A tyrosine on a helix of the target, a type II toxin-antitoxin system RelE/ParE family toxin from Macrococcus bohemicus, lay where all three complementarity-determining regions (CDRs) of the starting nanobody converged.

Target sequence: MLYRITYSELAKQEIENIFNYIVYDLKNVKAAIDLRNNINRKFKSLKQFPYAYPIYKTQKDLEEEYRILVVNNYLLFYIVDDANKKISIERVIYRRKKLD

Starting binder sequence: QVQLVESGGGLVQAGGTLKLSCAASGSLSRLVTVAWYRQAPGKQRELVASITIKGDTNYADSVKGRFTISKDNAENTLYLRMNSLKPEDTAVYYCKAKRAGFLGDYDYWGQGTQVTVSS

A model of the two together, with the target as the first chain:
């Protein structure tokens, strides 16, 4: 069973902004393409095994159970909607420190 | 959206020179690659020359030393200077641009300009 991947509007903006920064501001097309390929490779596995990655542990009271997929220095926060066989990417955040 | 319009094609005798232009409606600085392709009758479209966002150029072996690709970001125009033209260079020449995005790449094509090289 393959789950569908969707993006929140915020996650769409975040991931496009990251990609555009690498391509157009840093002029490093190879790094941007490598990041896209790495994320897509992880998404291929995630669509088969949506619970493969750890639950995001936080002291905040969250309404949803977020999971974290780490790719390079980026954290992709996602939620699994099992009833609709859907994975929703909610945030894409650059990580400079390992203390999150 | 990017619109591309080629000009400068025509009929020229072998050994002659032509300069093709491709005017872009959008900024060339937002494109990861701009290129010239050509398609001769009965053949598949082939890459002639390209320039990347970093300015790196690439040429098909059949045109190396004869053709020069360049761009003018201020004028949003891509050029192809073609020297020592041969009848084998006869084709419709197309301008192509690529914009890269995380959720998808976009390719933009012009409608083409005919180059005919008489023997």
């Amino acid at each position: 069973m393959l789950y569908r991947i969707t993006y929140s509007e915020l996650a769409k903006q975040e991931i496009e902004n990251i990609f555009n920064y690498i391509v157009y501001d840093l002029k490093n097309v190879k790094a941007a393409i490598d990041l896209r390929n790495n994320i897509n490779r992880k998404f291929k596995s995630l669509k088969q095994f949506p619970y493969a990655y750890p639950i995001y542990k936080t002291q905040k009271d969250l309404e949803e159970e977020y999971r974290i997929l780490v790719v390079n220095n980026y954290l992709l926060f996602y939620i699994v909607d099992d009833a609709n066989k859907k994975i929703s990417i909610e945030r894409v955040i650059y990580r400079r420190k390992k203390l999150d | 959206q990017v619109q591309l319009v080629e000009s400068g094609g025509g009929l020229v005798q072998a050994g002659g020179t032509l300069k093709l232009s491709c005017a872009a409606s959008g900024s060339l600085s937002r494109l990861v690659t701009v290129a010239w392709y050509r398609q001769a009758p009965g053949k598949q479209r082939e890459l002639v020359a390209s320039i990347t966002i970093k300015g790196d150029t690439n040429y098909a072996d059949s045109v190396k030393g004869r053709f020069t690709i360049s761009k003018d970001n201020a004028e949003n125009t891509l050029y192809l200077r073609m020297n020592s033209l041969k009848p084998e260079d006869t084709a419709v020449y197309y301008c192509k641009a690529k914009r890269a995005g995380f959720l998808g790449d976009y390719d933009y094509w012009g409608q083409g300009t005919q180059v005919t090289v008489s023997s």

That tyrosine, Tyr24, met binder residues Arg30 and Val32 of CDR1, Ile53 of CDR2 and Ala100 of CDR3. CDR3 continued across a mostly helical target surface that included Glu16, Phe19 and Arg36. Numbering is sequential along each chain and follows no antibody scheme.

All structures were predicted, and each outcome came from comparing computed interfaces rather than from measurement. Each variant was made from, and compared with, the best design at that point, called the template.

## Variant 1: G101V+F102I

According to the prediction, G101V+F102I bound the target less well than the template. In the template's CDR3, the Gly101 backbone hydrogen-bonded to target Arg36, while Phe102 lay against target Ile15, Phe19, Arg36 and Ile39 and made a backbone hydrogen bond to Glu16. The variant could not be placed reliably. Adjacent β-branched residues may have strained the loop, but their effects were not separated.

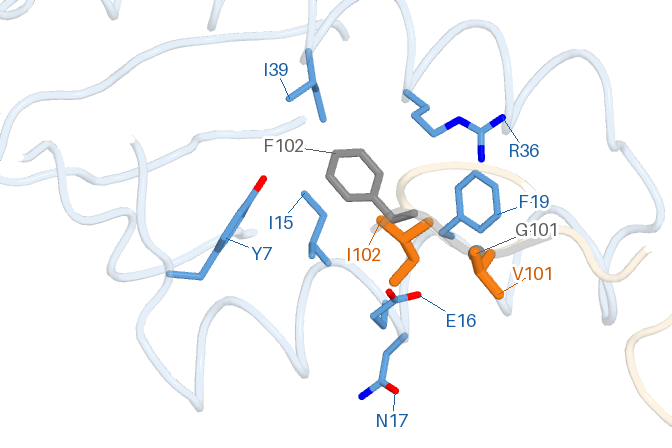
G101V+F102I laid onto the template's pose, with old side chains in gray, new ones in orange and target residues, including Ile15, Phe19 and Arg36, in blue. Throughout, dashed lines are the polar contacts of just the one model drawn; the description keeps to bonds found in a majority of the models.

## Variant 2: R99I+A100M

When introduced into CDR3, R99I+A100M impaired predicted binding. Binder Arg99 had only grazed target Tyr24, whereas binder Ala100 had rested on target Phe19 and hydrogen-bonded to Tyr24 through its backbone. No dependable pose emerged to show which change was responsible.

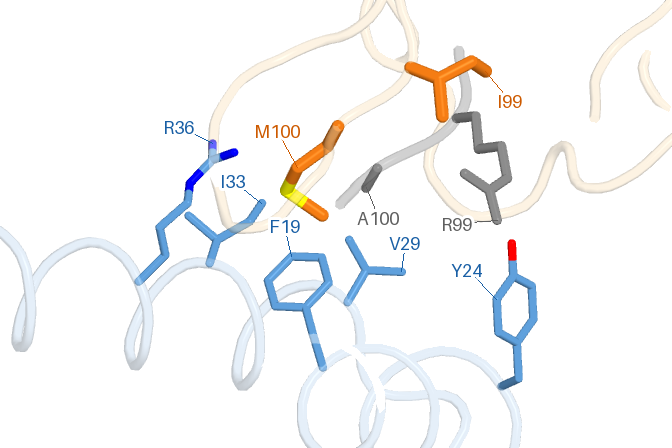
R99I+A100M with target Phe19, Tyr24, Val29, Ile33 and Arg36.

## Variant 3: A100E+F102I

With A100E+F102I, computed affinity was lowered relative to the template. The pair put a carboxylate where binder Ala100 had met target Phe19, and removed the binder's Phe102 ring from the same hydrophobic patch. Either could have been costly, but the modelled complex was too uncertain to tell.

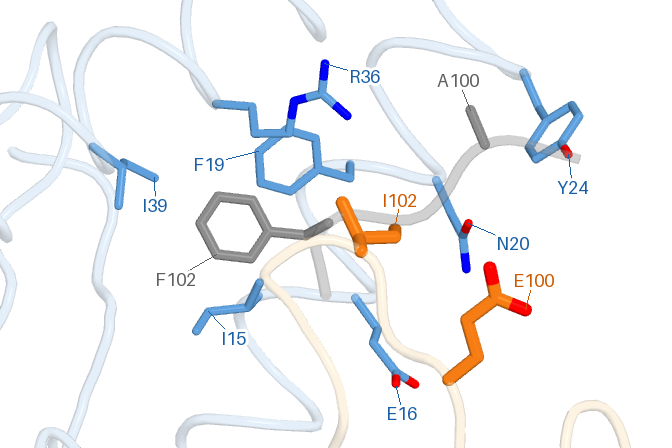
A100E+F102I with target residues including Glu16, Phe19, Tyr24 and Arg36.

## Variant 4: S29T+F102L

The S29T+F102L variant was predicted to lose affinity. Ser29 of CDR1 had been marginal to target Tyr24, while binder Phe102 had been central to the interface. Leucine is hydrophobic but may have filled the space between target Ile15, Phe19 and Ile39 less well than a ring. Without a reliable pose or separate variants, this remained an inference.

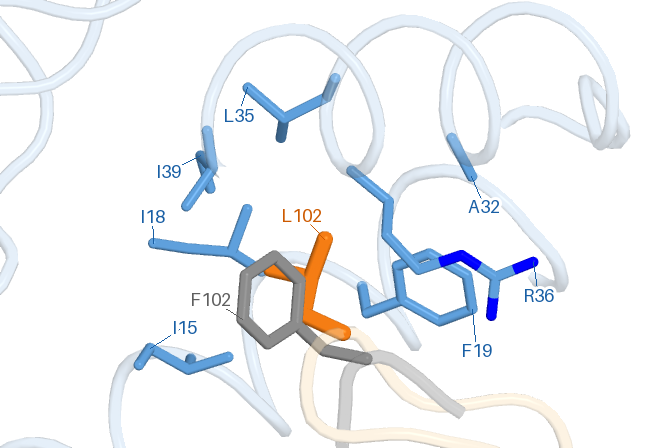
F102L with target residues including Ile15, Phe19, Arg36 and Ile39.

## Variant 5: L103I

The change L103I was made in CDR3, and the computed outcome was a decline in binding. Binder Leu103 had contacted target Tyr7, Lys12 and Glu16, with a backbone hydrogen bond to Glu16. The variant's placement was uncertain. Since the two side chains are isomers, shape was a likelier cause than size or hydrophobicity.

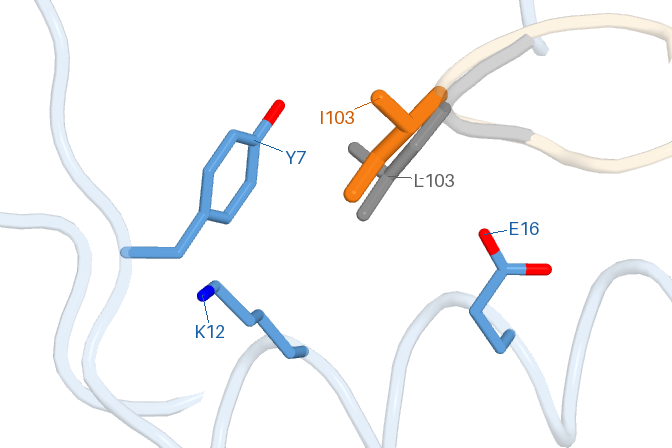
L103I with target Tyr7, Lys12 and Glu16.

## Variant 6: G101M

In the prediction, G101M bound more weakly than the template. The backbone hydrogen bond from binder position 101 to target Arg36 could not be assessed, because no convincing complex formed. Glycine needs little room and adopts backbone angles that other residues disfavor, and methionine may have forfeited either advantage.

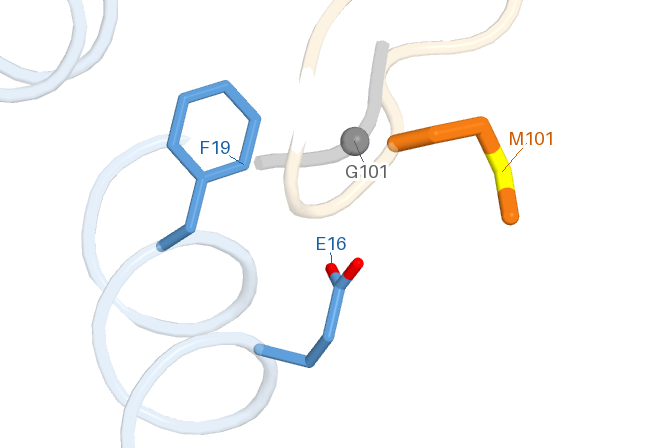
G101M laid onto the template's pose, with target Glu16 and Phe19.

## Variant 7: G101D

Introducing G101D impaired modelled binding. Where binder Gly101 had bonded to target Arg36, aspartate gave no trustworthy arrangement. Repulsion from nearby target Glu16 was possible, but neutral methionine had also fared poorly, so the loss of glycine itself was the simpler explanation.

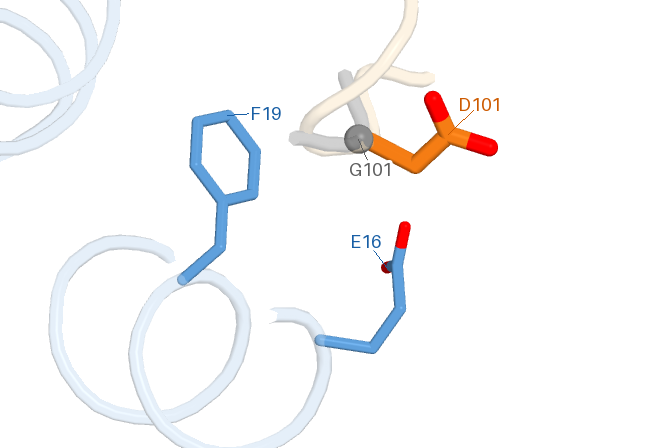
G101D with target Glu16 and Phe19.

## Variant 8: V32W

For V32W, predicted affinity fell below that of the template. Val32 of CDR1 had sat against target Tyr24 and Val29. The much larger indole may not have fitted there, although the variant's position was too doubtful to show a clash. The starting design remained the template.

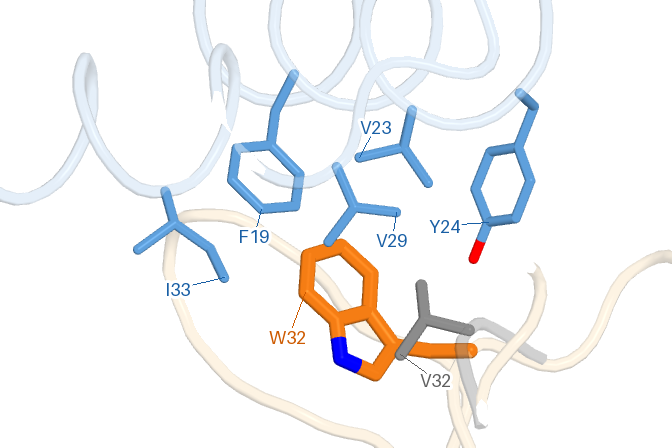
V32W with target Phe19, Val23, Tyr24, Val29 and Ile33.

## Variant 9: L31F

The L31F variant was predicted to gain affinity by a large margin. Both leucine and phenylalanine at this CDR1 position only brushed target Tyr24, and binder Arg30 lost its backbone hydrogen bond to that residue. The contacts therefore did not explain the gain, although the ring may have helped to organize the loop. L31F was carried forward in the new template.

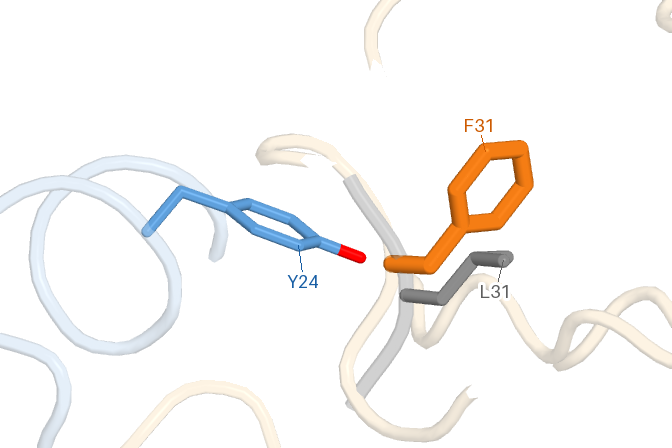
L31F with target Tyr24.

## Variant 10: V32E

The change V32E brought a decline in computed binding. Binder Val32 had made nonpolar contact with target Tyr24 and Val29. Glutamate instead formed a salt bridge with target Arg36, and binder Arg99 came to rest against Tyr24. These new interactions apparently did not repay the lost packing and the cost of stripping water from a carboxylate.

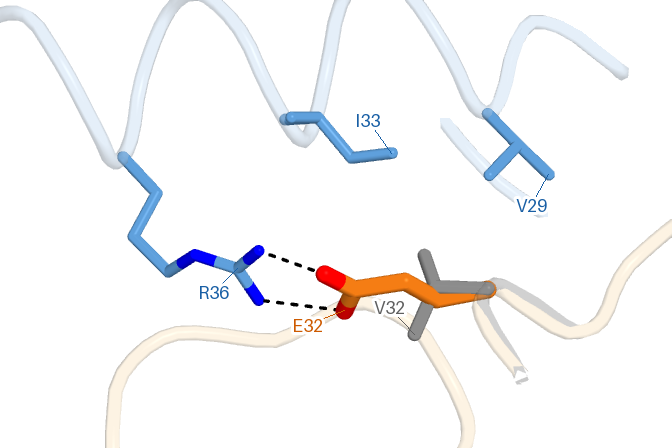
V32E, with the old binder laid onto the new pose, beside target Val29, Ile33 and Arg36.

## Variant 11: F102N

According to the prediction, F102N bound far worse than the template. A small polar amide replaced the binder ring that had nestled among target Ile15, Phe19, Arg36 and Ile39, and no credible pose remained. This variant isolated position 102 and, consistent with the earlier pairs containing isoleucine or leucine, suggested that the patch favored a large aromatic side chain.

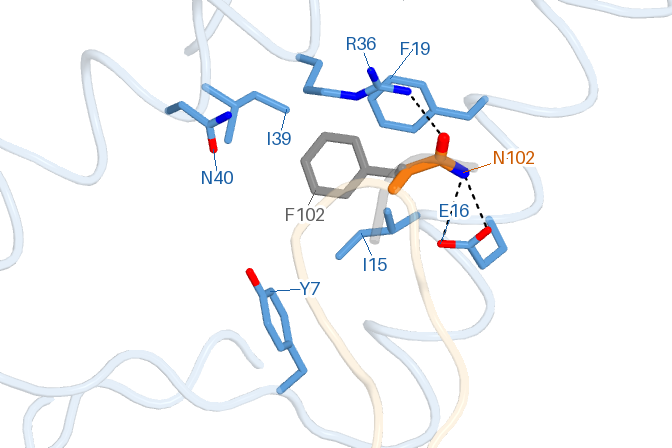
F102N with target residues including Ile15, Phe19, Arg36 and Ile39.

## Variant 12: R99I

When introduced alone, R99I severely impaired predicted binding. Neither residue at binder position 99 made more than glancing contact with target Tyr24. Elsewhere, however, binder Val32 lost its contact with target Tyr24, binder Ile53 parted from target Lys27, and binder Ala100 lost its backbone hydrogen bond to Tyr24. Losses across all three CDRs suggested that Arg99 helped to position the loops.

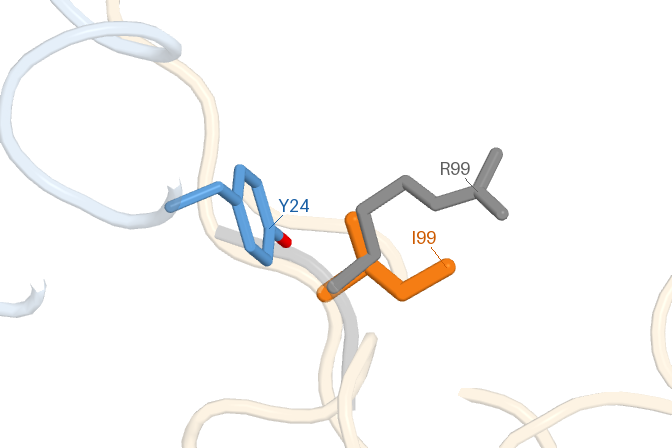
R99I with target Tyr24.

## Variant 13: S29E

With S29E, computed affinity was neither appreciably raised nor lowered. Glutamate, like serine, only skimmed target Tyr24 from this CDR1 position, and its charge probably stayed in solvent at the rim of the interface. The change was not carried forward.

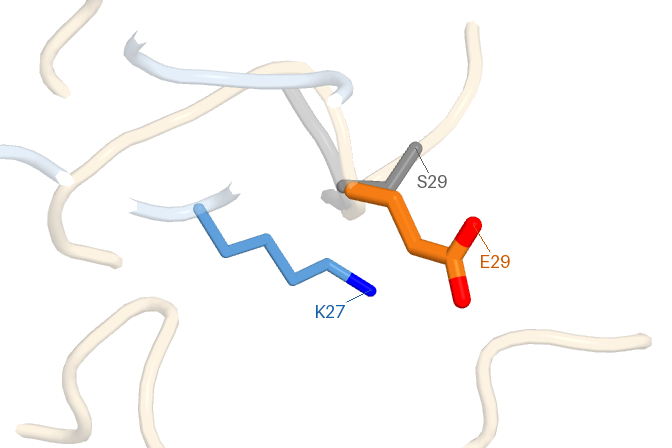
S29E with target Lys27.

## Variant 14: I53V+D105Y

The I53V+D105Y variant was expected to lose a great deal of affinity. In the template, Ile53 of CDR2 leaned on target Tyr24 and Lys27, and Asp105 of CDR3 formed a salt bridge with target Arg36. The variant had no well-defined placement. Neutral tyrosine could not preserve that charge pair, a plausible cause, though this comparison alone did not separate the changes.

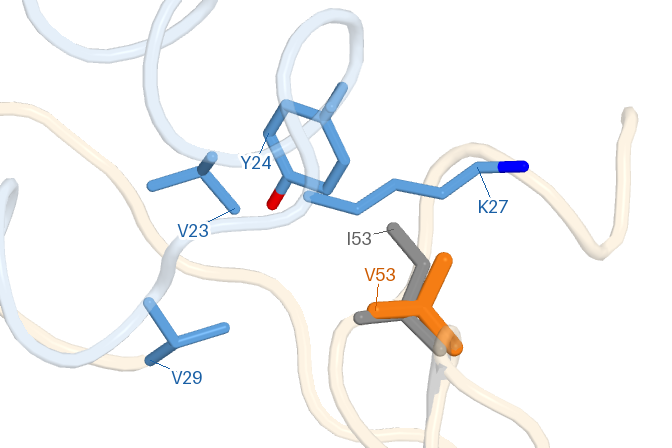
I53V, with the variant laid onto the template's pose, beside target Val23, Tyr24, Lys27 and Val29.

## Variant 15: V32E+L103M

The changes V32E+L103M were made together, and the predicted outcome was a steep decline. They altered the binder side chains facing target Tyr24 and Val29 on one side and Tyr7, Lys12 and Glu16 on the other, and left the pose unresolved. V32E alone had cost less on the same template, so flexible methionine probably added to the loss, at least in this combination.

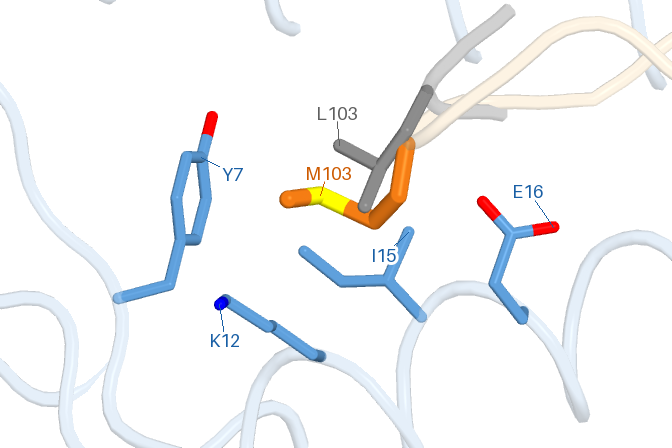
L103M with target Tyr7, Lys12, Ile15 and Glu16.

## Variant 16: G101F

As modelled, G101F bound far more weakly than the template. Binder Phe101 kept the backbone hydrogen bond to target Arg36, but binder Leu103 no longer packed against target Glu16. That bond was evidently not sufficient. Together with the valine, methionine and aspartate variants, this suggested that a side chain at position 101 disturbed the seating of CDR3.

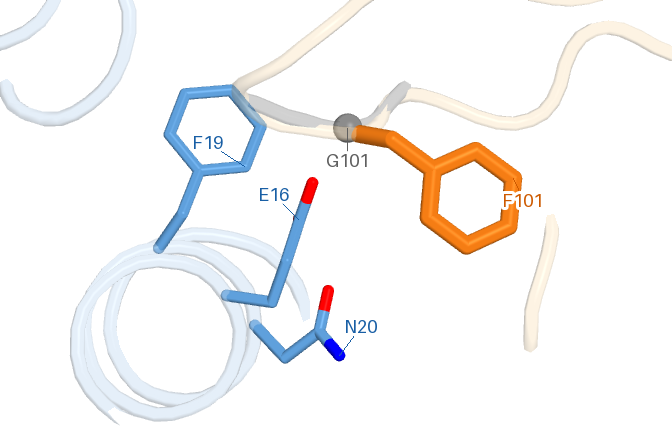
G101F with target Glu16, Phe19 and Asn20.

## Variant 17: L103F

When introduced into the template, L103F improved predicted binding. Binder Phe103 retained leucine's contacts with target Tyr7, Lys12 and Glu16 and also reached Ile15, although its backbone hydrogen bond to Glu16 was lost. A broad, flat ring probably covered this surface better than leucine, isoleucine or methionine could. L103F joined L31F in the template.

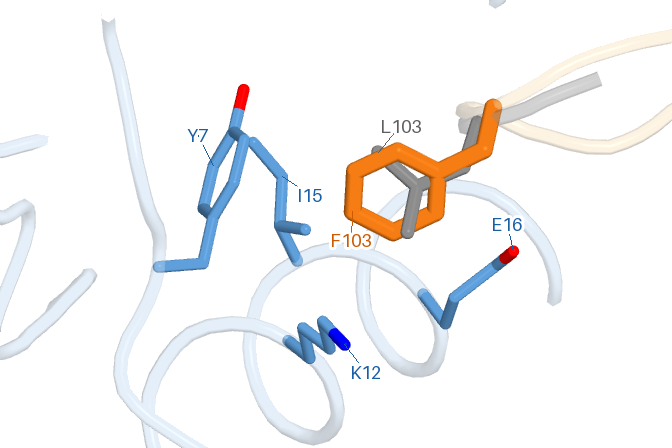
L103F with target Tyr7, Lys12, Ile15 and Glu16.

## Variant 18: I53V+A100L

The I53V+A100L variant was predicted to gain affinity. Binder Leu100 kept alanine's contact with target Phe19 and its backbone hydrogen bond to Tyr24, and extended to target Ile33. The shorter binder Val53 stayed on Tyr24 but left target Lys27, and binder Val32 lost its contact with Tyr24.

Added hydrophobic burial at position 100 was a plausible source of the gain, but neither change was tested alone. Both were kept. That valine was tolerated here also pointed to D105Y as the likelier liability in variant 14.

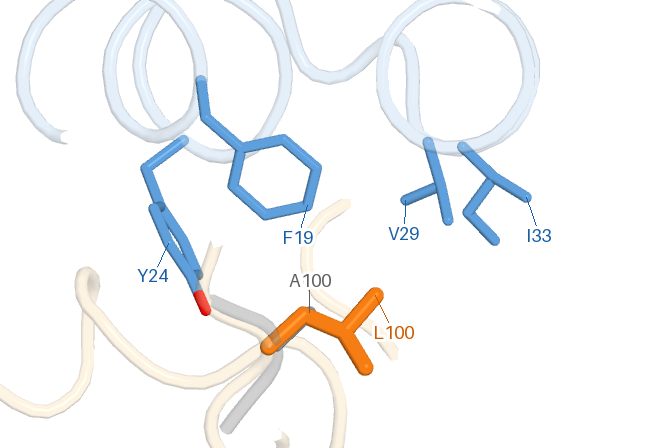
A100L with target Phe19, Tyr24, Val29 and Ile33.

## The resulting design

The best design overall was L31F+I53V+A100L+L103F. Its interface was modelled with confidence, and its predicted binding was far better than that of the starting nanobody. In this complex, binder Arg30 also formed a salt bridge with target Asp25, and binder Lys54 lay against target Lys27.

Final binder sequence: QVQLVESGGGLVQAGGTLKLSCAASGSLSRFVTVAWYRQAPGKQRELVASITVKGDTNYADSVKGRFTISKDNAENTLYLRMNSLKPEDTAVYYCKAKRLGFFGDYDYWGQGTQVTVSS

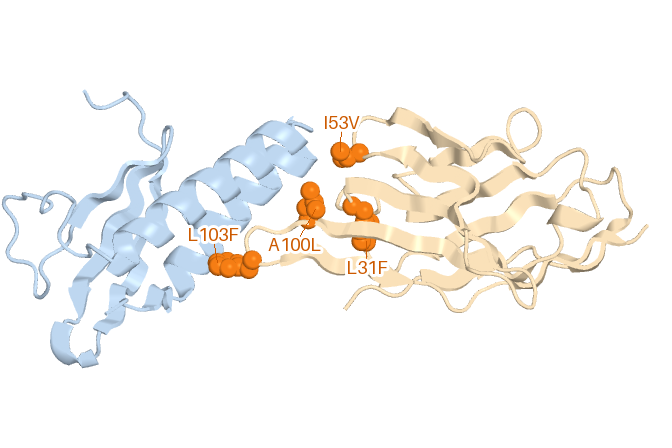
The whole final complex, with the target in pale blue, the binder in pale orange and side chains that differ from the start as orange spheres.

## What the target favored

The predictions favored an interface carried mainly by a hydrophobic stretch of CDR3. This meant phenylalanine at binder position 102 against target Ile15, Phe19, Arg36 and Ile39, and another at 103 against target Tyr7, Lys12, Ile15 and Glu16. Leucine at 100, tested only alongside Val53, spanned target Phe19 and Ile33. Target Arg36 was best served by the binder's Gly101 backbone and Asp105 carboxylate.

Around target Tyr24 and Val29, the predictions favored compact aliphatic residues at binder positions 32 and 53. They also strongly favored binder Phe31 and Arg99 despite little direct contact, while position 29 tolerated a negative charge.

The changes to avoid in the binder, as predicted, were adding a side chain at 101, removing the ring at 102, placing isoleucine at 99 or 103, and placing a bulky or acidic residue at 32, even one that gained a salt bridge. Evidence from paired changes argued more tentatively against glutamate at 100, methionine at 100 or 103, and loss of the charge at 105.